# Fitting a helical minibinder to an excisionase family protein

## The target surface

The surface that the binder covers is made of short helices and the loops beside them, with nonpolar, polar and charged side chains lying close together. It belongs to an excisionase family DNA binding protein from Nesterenkonia.

Target sequence: MNDPRLIDDLLEGFPDLATPQEVGDLLRVGIVTINKWMRSGHIPSIRAGLRVNRIPKKELREFLLNADEMKDPDAEARDEKEGSGSDE

The binder is a 90-residue miniprotein with three helices.

Starting sequence: SSEELLRIRLNFLRMELRDVFLPLMRKYAKRPGDKETRAEAIDFANHLKNQLEFVKSMAEKYGESEETKKAIKETEKLIKEAEEFLKKNQ

Here is the predicted structure of the unmutated complex.
Amino acid sequence: MNDPRLIDDLLEGFPDLATPQEVGDLLRVGIVTINKWMRSGHIPSIRAGLRVNRIPKKELREFLLNADEMKDPDAEARDEKEGSGSDE
Amino acid sequence: SSEELLRIRLNFLRMELRDVFLPLMRKYAKRPGDKETRAEAIDFANHLKNQLEFVKSMAEKYGESEETKKAIKETEKLIKEAEEFLKKNQ
């Protein structure tokens, strides 16, 4: 779990309800990725209008606290890339 | 600390790799003639390389743990291997 003080410092002054773009800018993460995380439910979002989504700061904080995955995305990628060969 | 912020940003980069780039590469591998998927993969690889350069600049400025150093190298290697795969399959 990431350091709560560092996460709270990162979120200081951040909107209580943020757009996906605002979250992407904060994290230096592409908008494609933020949208995918919203669709998959990794970042809970709420509908704030017609086809407009917002990310509550409290949900973003929980996501950031739990975003400490340092193990092995690389190894899985390499194994599938080389192991599958044809369909990779 | 600044090293902890570095680690958090590296985590986001590796999560983008896991959640967007690797699935995109798997999609490409299943349909190598899909020029749109190939272009998307190349564009995303460039995004990851830019973010990795930012992470490396932070590491130079603020220092890094051995774990962070290893993770940066592994991430860079995977991106390079993916780019080689994209070139091979046109």
């Amino acid at each position: 779990m990431n350091d709560p003080r560092l996460i709270d410092d990162l979120l200081e002054g951040f909107p209580d309800l943020a757009t996906p773009q605002e979250v992407g800018d904060l994290l230096r993460v592409g908008i494609v990725t933020i949208n995918k995380w919203m669709r998959s439910g990794h970042i809970p979002s709420i509908r704030a209008g017609l086809r407009v989504n917002r990310i509550p700061k409290k949900e973003l904080r929980e996501f950031l606290l739990n975003a400490d995955e340092m193990k092995d995305p690389d190894a899985e990628a390499r194994d599938e890339k080389e192991g599958s060969g044809s369909d990779e | 600390s600044s090293e902890e912020l570095l680690r958090i940003r590296l985590n986001f980069l590796r999560m983008e790799l896991r959640d967007v780039f690797l699935p995109l590469m798997r999609k490409y591998a299943k349909r190598p003639g899909d020029k749109e998927t190939r272009a998307e993969a190349i564009d995303f690889a460039n995004h990851l390389k830019n973010q990795l350069e930012f992470v490396k600049s932070m590491a130079e400025k603020y220092g890094e743990s051995e774990e962070t150093k290893k993770a940066i190298k592994e991430t860079e290697k995977l991106i390079k291997e993916a780019e080689e795969f994209l070139k091979k399959n046109q």

All structures and outcomes here are computed rather than measured, so read every effect on binding as a prediction.

At the start, the binder's first helix makes most of the contacts, running from the target's Asn2 and Leu6, past the loop that holds its Arg28, to its Lys36 and Trp37. Each round makes one or more substitutions in the best binder so far, called the reference, and compares the variant with it. Substitutions are carried forward only when the variant becomes the new reference.

## The binder's third helix and the target's Thr33

Round 1 changes leucine 78 to isoleucine in the binder's third helix, where Leu78 only grazes the target's Ala77. The substitution is predicted to render the binder neither more nor less potent at binding the target. Ile78 has no lasting contact with the target, so moving the branch point of the side chain probably has little to act on. The starting design remains the reference.

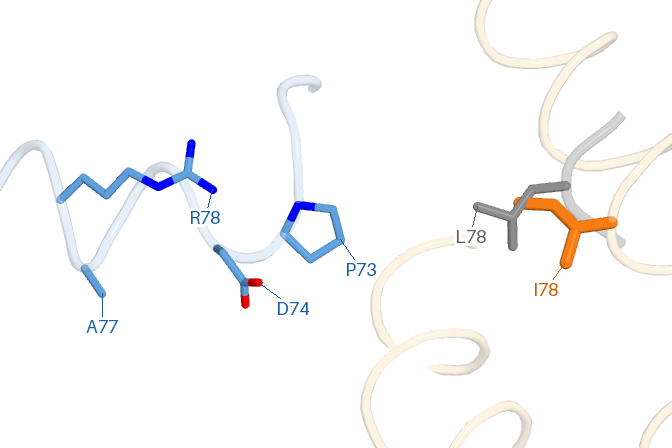
Leucine 78 to isoleucine, with the old side chain in gray, the new one in orange, and the target's Pro73, Asp74, Ala77 and Arg78 in blue. Throughout, dashed lines are the polar contacts of just the one model drawn; the text goes by what most predictions agree on, which may be fewer bonds.

Round 2 changes valine 20 to leucine in the first helix, where Val20 rests against the target's Thr33. Our model estimates that this greatly diminishes binding. The variant cannot be placed reliably on the target, so there are no new contacts to read. Leucine reaches farther than valine, and one plausible inference is that the space beside Thr33 is too tight for it. Val20 stays.

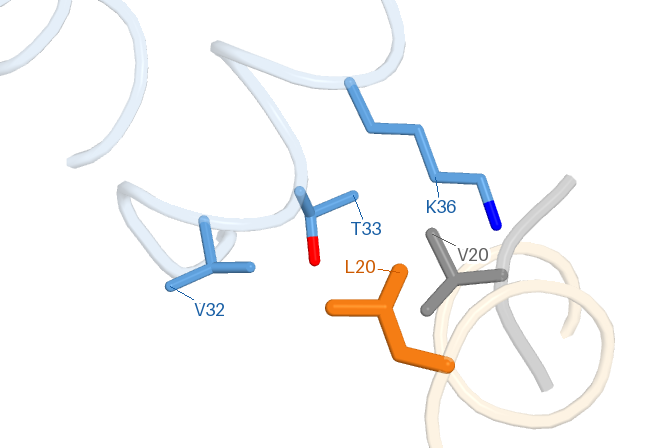
Valine 20 to leucine, beside the target's Val32, Thr33 and Lys36.

Round 3 changes phenylalanine 85 to isoleucine, late in the third helix, where Phe85 has no persistent partner on the target. Carrying this substitution, the binder forms a predicted interaction that roughly matches that of the reference. Ile85 finds no partner either, which suggests that binding does not depend on the aromatic ring. The substitution is not kept.

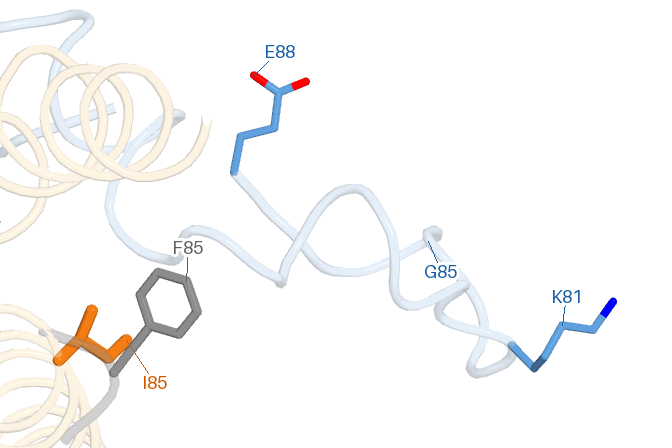
Phenylalanine 85 to isoleucine, with the target's Lys81, Gly85 and Glu88.

## The binder's first helix, from the target's Leu6 to its Trp37

Round 4 changes leucine 5 to arginine near the start of the first helix, where Leu5 brushes the target's Leu6. Predicted affinity for the target is about the same. Arg5 lies against Leu6 and forms a salt bridge with the target's Asp9, and the binder's Glu4 also reaches Leu6. The binder's Arg9 gains a hydrogen bond to the backbone of the target's Leu26 but stops leaning on its Arg28. A salt bridge at the edge of an interface often barely repays the cost of taking its charges out of water, which may be the case here. Leu5 is retained.

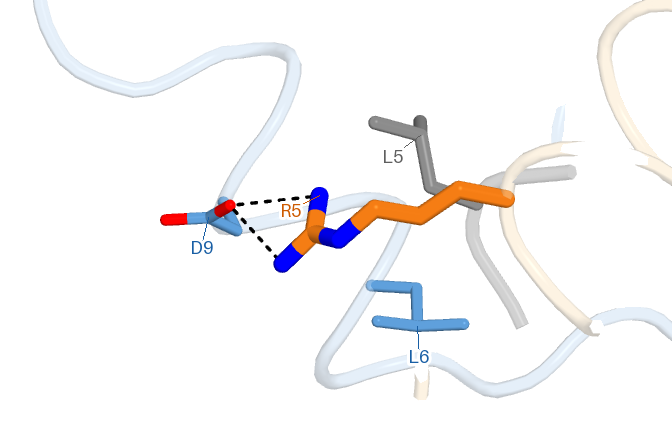
Leucine 5 to arginine, next to the target's Leu6 and Asp9.

Round 5 changes aspartate 19 to glutamate. Farther along the first helix, Asp19 hydrogen bonds to the target's Trp37 and, through its own backbone, to the target's Lys36. The substitution is expected to make the binder bind the target worse. Glu19 keeps these bonds, but the binder shifts, its Glu4 meeting the target's Leu6 while its Arg9 loses its packing against the target's Arg28. Since the charge is unchanged, the likely problem is length: the binder may have to move to accommodate the extra methylene group. Asp19 stays.

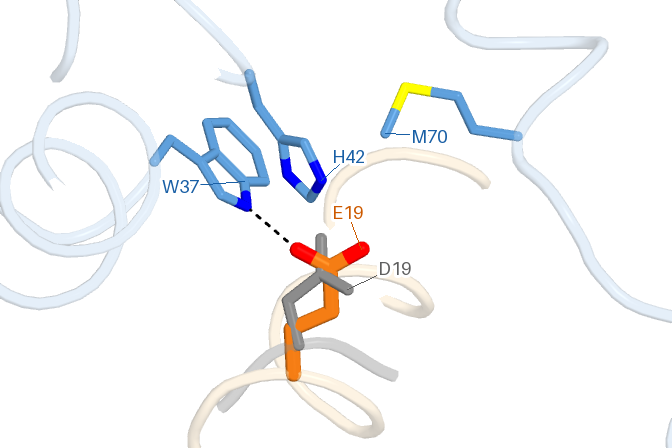
Aspartate 19 to glutamate, with the target's Trp37, His42 and Met70.

Round 6 changes aspartate 19 to tyrosine, replacing the same partner of the target's Lys36 and Trp37. In the prediction, this renders the binder far less potent. No dependable arrangement of the complex emerges, and the variant is dropped. Tyrosine removes the charge and adds a bulky ring. Taken with the glutamate result, this suggests a site suited to a short hydrogen bond acceptor.

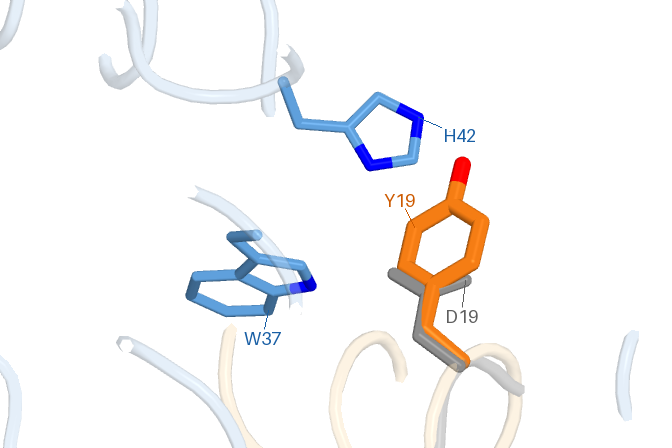
Aspartate 19 to tyrosine, laid onto the reference's pose near the target's Trp37 and His42.

Round 7 combines arginine 9 to glutamate with aspartate 19 to tyrosine. The binder's Arg9 hydrogen bonds to the backbone of the target's Leu27 and lies against its Arg28, despite their shared positive charge, while Asp19 bonds to the target's Lys36 and Trp37. Our model estimates that the pair sharply diminishes binding. The binder's placement is again uncertain. A glutamate might in principle attract Arg28, but it does not rescue this design, and because Tyr19 alone gives a large predicted loss, the effect of Glu9 cannot be read. Neither substitution is kept.

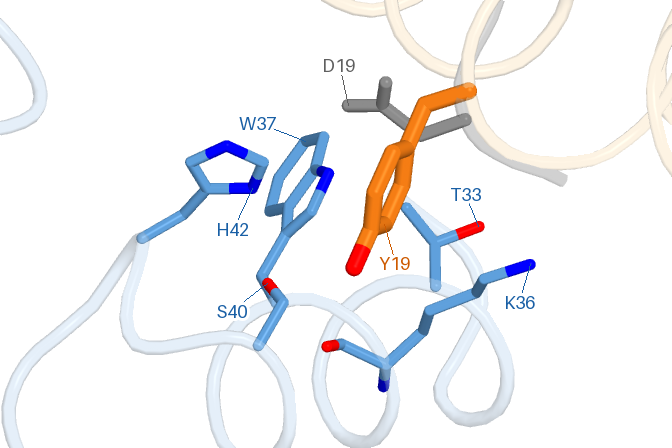
Aspartate 19 to tyrosine in the double variant, laid onto the reference's pose with the target's Thr33, Lys36, Trp37, Ser40 and His42.

## Around the target's Leu27

Round 8 changes phenylalanine 12 to leucine. Phe12 sits midway along the contact face of the first helix, pressed against the target's Leu27, Val29 and Leu64. Carrying this substitution, the binder forms an interaction that is predicted to be far stronger than that of the reference. The binder settles into a different position, with Leu12 against the target's Leu27, Trp37 and Phe63. Both side chains are hydrophobic, so shape is the likely explanation: the smaller leucine may nest among the target's rings where a rigid phenyl group fits less well. This variant becomes the reference.

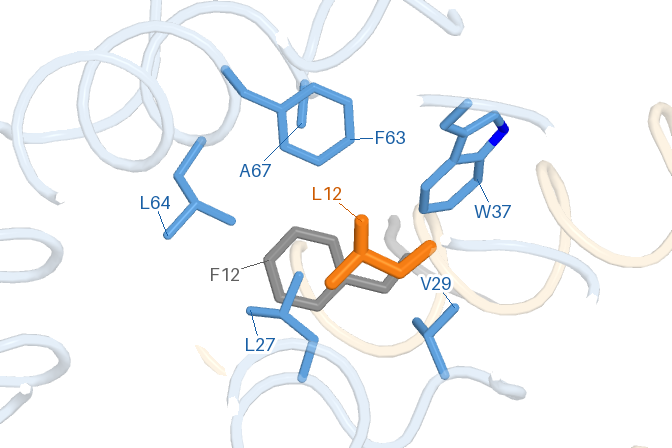
Phenylalanine 12 to leucine, among the target's Leu27, Val29, Trp37, Phe63, Leu64 and Ala67.

Round 9 changes arginine 9 to glutamine. In the new reference, Arg9 still bonds to the backbone of the target's Leu27 and sits near the like charge of its Arg28. Computed affinity is essentially maintained. Gln9 preserves the backbone bond and rests on Arg28, and the binder's Met15 gains contact with the target's Ala67. A neutral amide apparently serves as the donor about equally well, and removing the charge brings no clear benefit. Arg9 stays.

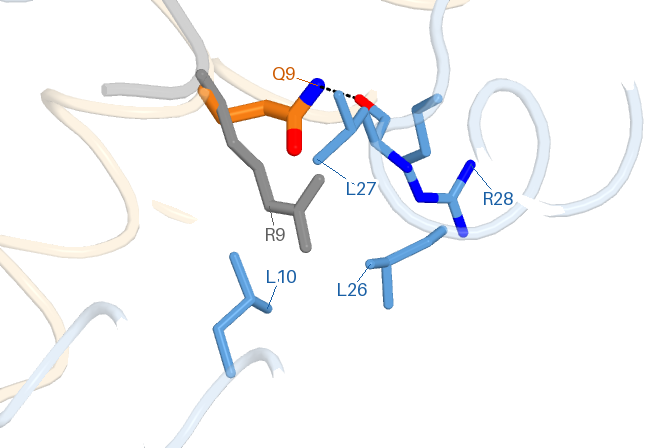
Arginine 9 to glutamine, with the target's Leu10, Leu26, Leu27 and Arg28.

Round 10 pairs leucine 12 to asparagine with alanine 29 to leucine. Leu12 contacts the target's Leu27, Trp37 and Phe63, whereas Ala29, at the far end of the first helix, only skims the target's Ser86. Together the substitutions are predicted to make the binder bind much worse. The binder moves, Asn12 touches only the target's Val29, and Leu29 makes no stable contact. A polar amide in a hydrophobic patch is the likelier cause, although neither substitution is tested alone. Both are discarded.

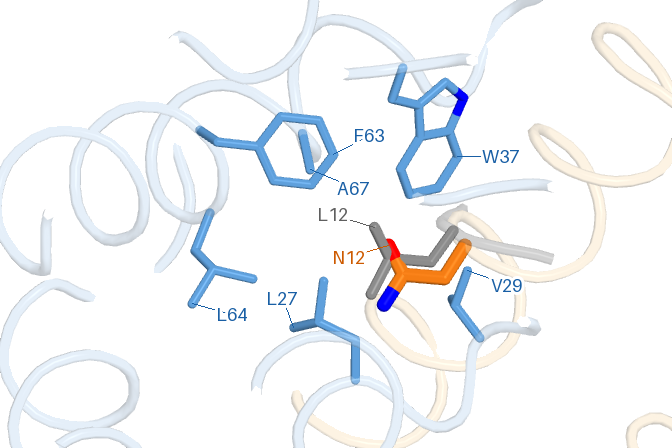
Leucine 12 to asparagine, with the target's Leu27, Val29, Trp37, Phe63, Leu64 and Ala67.

Round 11 pairs isoleucine 8 to leucine with glutamine 51 to asparagine. In the reference, Ile8 in the first helix touches the target's Asn2, and Gln51 in the second helix lies against the target's Arg28. The pair is predicted to render the binder more potent. Leu8 now meets the target's Leu6, and Asn51 hydrogen bonds to the backbone of Arg28. The binder's Asn11, Leu12 and Met15 also gain contacts with the target's Glu69, Leu64 and Ala67, respectively. Closer nonpolar packing and a well-placed shorter amide could each contribute, but their effects cannot be separated. Both substitutions join Leu12 in the new reference.

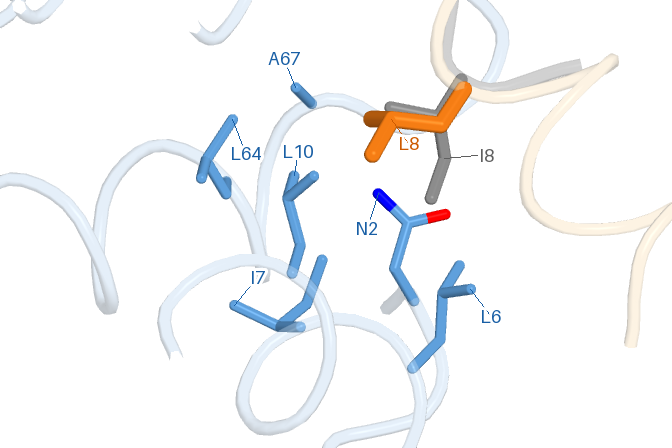
Isoleucine 8 to leucine, with the target's Asn2, Leu6, Ile7, Leu10, Leu64 and Ala67.

## The binder's periphery and the target's Arg28 loop

Round 12 changes glutamate 3 to valine at the beginning of the first helix, where Glu3 makes no sustained contact with the target. Our model estimates that this leaves binding about unchanged. Val3 also stays clear of the target, which probably explains the result. The binder's Asn11 loses its contact with the target's Glu69 at no evident cost. The reference stands.

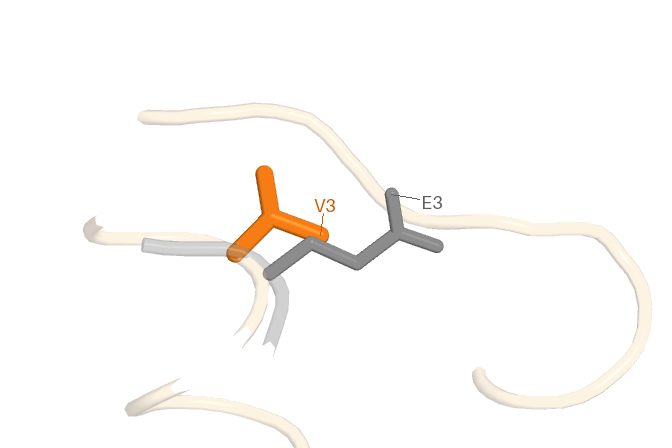
Glutamate 3 to valine, with no target residue close enough to be drawn.

Round 13 changes lysine 73 to glutamate in the third helix, where Lys73 has no regular target partner. Carrying this charge reversal, the binder forms a modelled interaction about as strong as that of the reference. Glu73 makes no contact either, and the position is presumably too remote for its charge to matter much. Lys73 is retained.

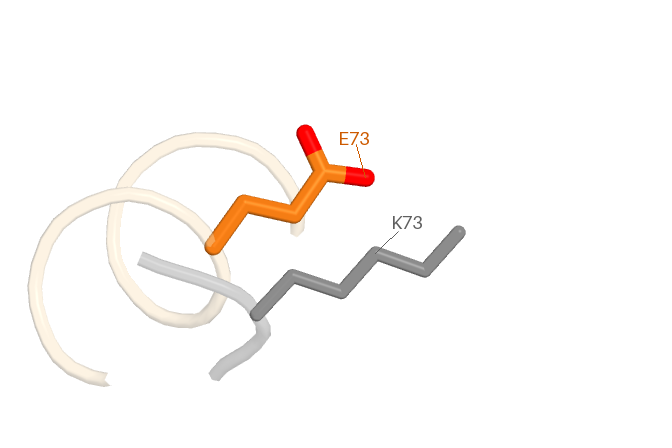
Lysine 73 to glutamate, with no target residue near enough to show.

Round 14 combines arginine 9 to leucine with phenylalanine 54 to glutamate. Arg9 now hydrogen bonds to the backbone of the target's Leu26 and Leu27 and lies along its Arg28, which Phe54 in the binder's second helix also touches. Predicted affinity for the target worsens. Leu9 has no side-chain donor and only grazes Leu27 and Arg28, while Glu54 stays against Arg28 and forms a salt bridge with it. The binder's Asn11 trades its contact with the target's Glu69 for a hydrogen bond to the backbone of the target's Ala67. The salt bridge apparently fails to make up for the loss of the ring, the arginine's bonds, or both. The pair is dropped.

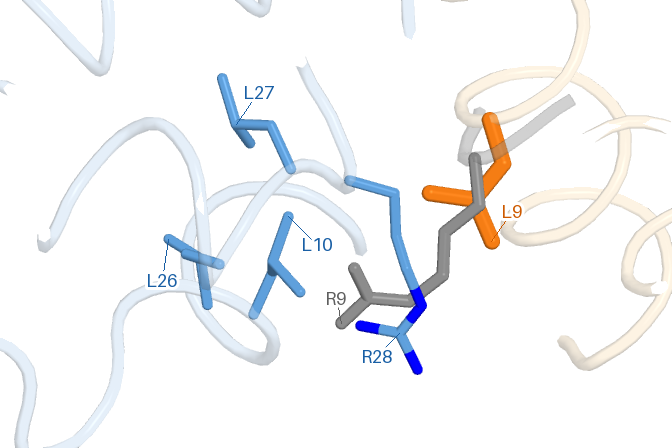
Arginine 9 to leucine in round 14, beside the target's Leu10, Leu26, Leu27 and Arg28.

Round 15 combines arginine 9 to leucine with asparagine 50 to lysine. Arg9 has the contacts just described, and Asn50, in the second helix, has none that persist. These substitutions are expected to make the binder bind the target much as before. Leu9 just brushes the target's Leu27, and Lys50 finds no partner. The binder's Asn11 makes the same trade as in round 14, and its Arg7 reaches the target's Met70. Since Leu9 is tolerated here, Glu54 is the likelier source of the previous loss, perhaps because an aromatic ring suits the flat, positive end of an arginine better than a strongly hydrated carboxylate does. This remains an inference, as Lys50 could be offsetting a cost of Leu9. The reference is unchanged.

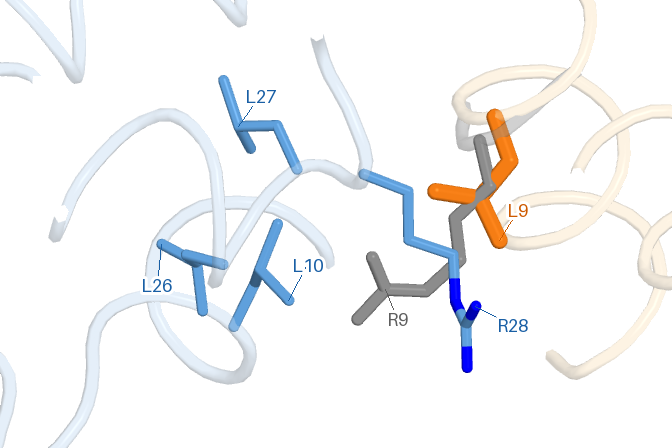
Arginine 9 to leucine in round 15, with the target's Leu10, Leu26, Leu27 and Arg28.

Round 16 changes tyrosine 62 to histidine at the end of the second helix, where Tyr62 does not engage the target. The substitution is predicted to render the binder neither more nor less potent. His62 is likewise out of reach, so the smaller ring probably leaves the interface undisturbed. Tyr62 stays.

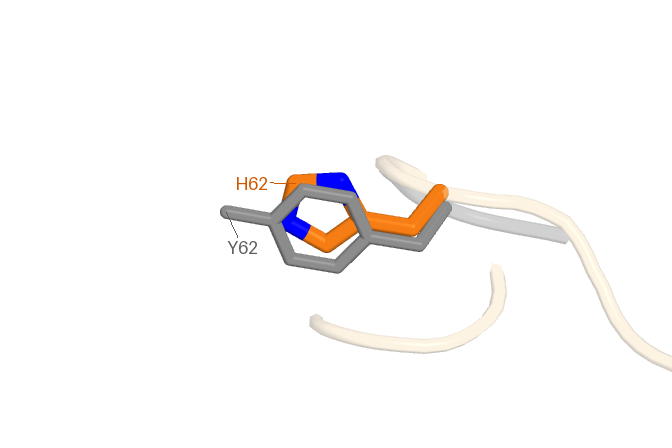
Tyrosine 62 to histidine, with no target residue within drawing distance.

Round 17 changes leucine 17 to isoleucine. Leu17 lies between interface residues of the first helix but has no lasting target contact itself. Our model estimates that the substitution does not appreciably change binding. Ile17 makes no contact either. A helix turns about 100 degrees per residue, so this side chain probably points away while its neighbor Glu16 faces the target. The substitution is not kept.

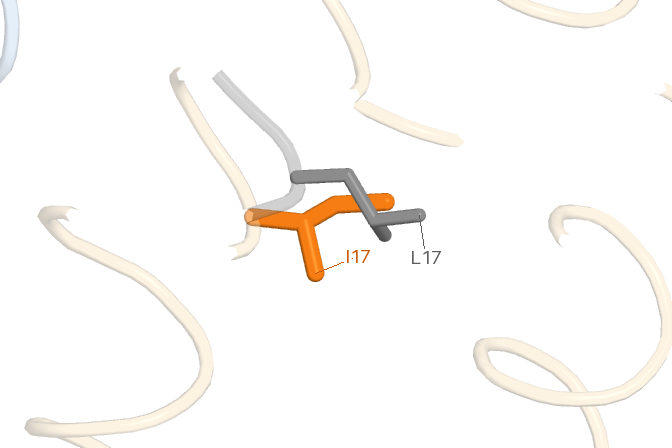
Leucine 17 to isoleucine, with no target residue close enough to appear.

## The interface as a whole

The best design overall is the reference from round 11, which carries isoleucine 8 to leucine, phenylalanine 12 to leucine and glutamine 51 to asparagine. It is predicted to bind far better than the starting design, and its interface is modelled with confidence.

Final sequence: SSEELLRLRLNLLRMELRDVFLPLMRKYAKRPGDKETRAEAIDFANHLKNNLEFVKSMAEKYGESEETKKAIKETEKLIKEAEEFLKKNQ

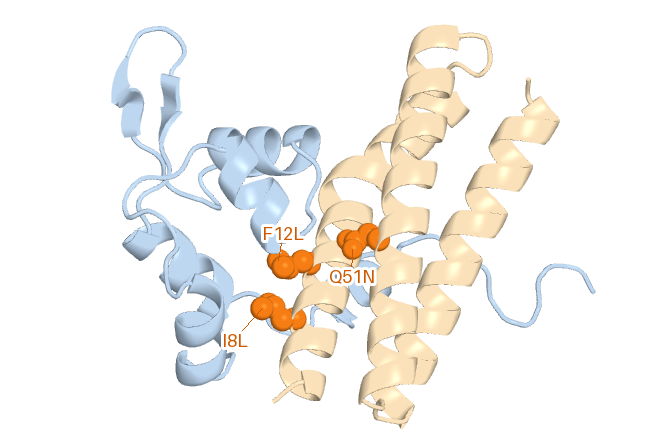
The final complex, with the target in pale blue, the binder in pale orange, and the side chains that differ from the start as orange spheres.

The predictions favor a binder that lays medium-sized hydrophobic side chains on the patch formed by the target's Leu27, Trp37, Phe63 and Leu64. The binder's Leu12 and Met15 fill this role, and leucine over phenylalanine at position 12 is the clearest predicted gain. Leu8, against the target's Leu6, and Asn51, bonded to the backbone of the target's Arg28, are favored as a pair.

Near the target's Thr33, Lys36 and Trp37, the predictions favor compact side chains: a short acceptor in the binder's Asp19 and a small nonpolar group in its Val20. The binder's Glu16 and His47 both rest on the target's Val29 and bond to the backbone of its Gly30, although they, like Met15, are never varied. Beside the target's Arg28, the binder's Phe54 appears worth keeping, while position 9 is more forgiving.

The changes to avoid, by these predictions, are longer or bulkier side chains at binder positions 19 and 20 and, less certainly, a polar residue at 12 or a carboxylate at 54. Neither added salt bridges nor substitutions away from the interface bring a predicted gain, so fit at the hydrophobic patch and its polar rim appears to matter most.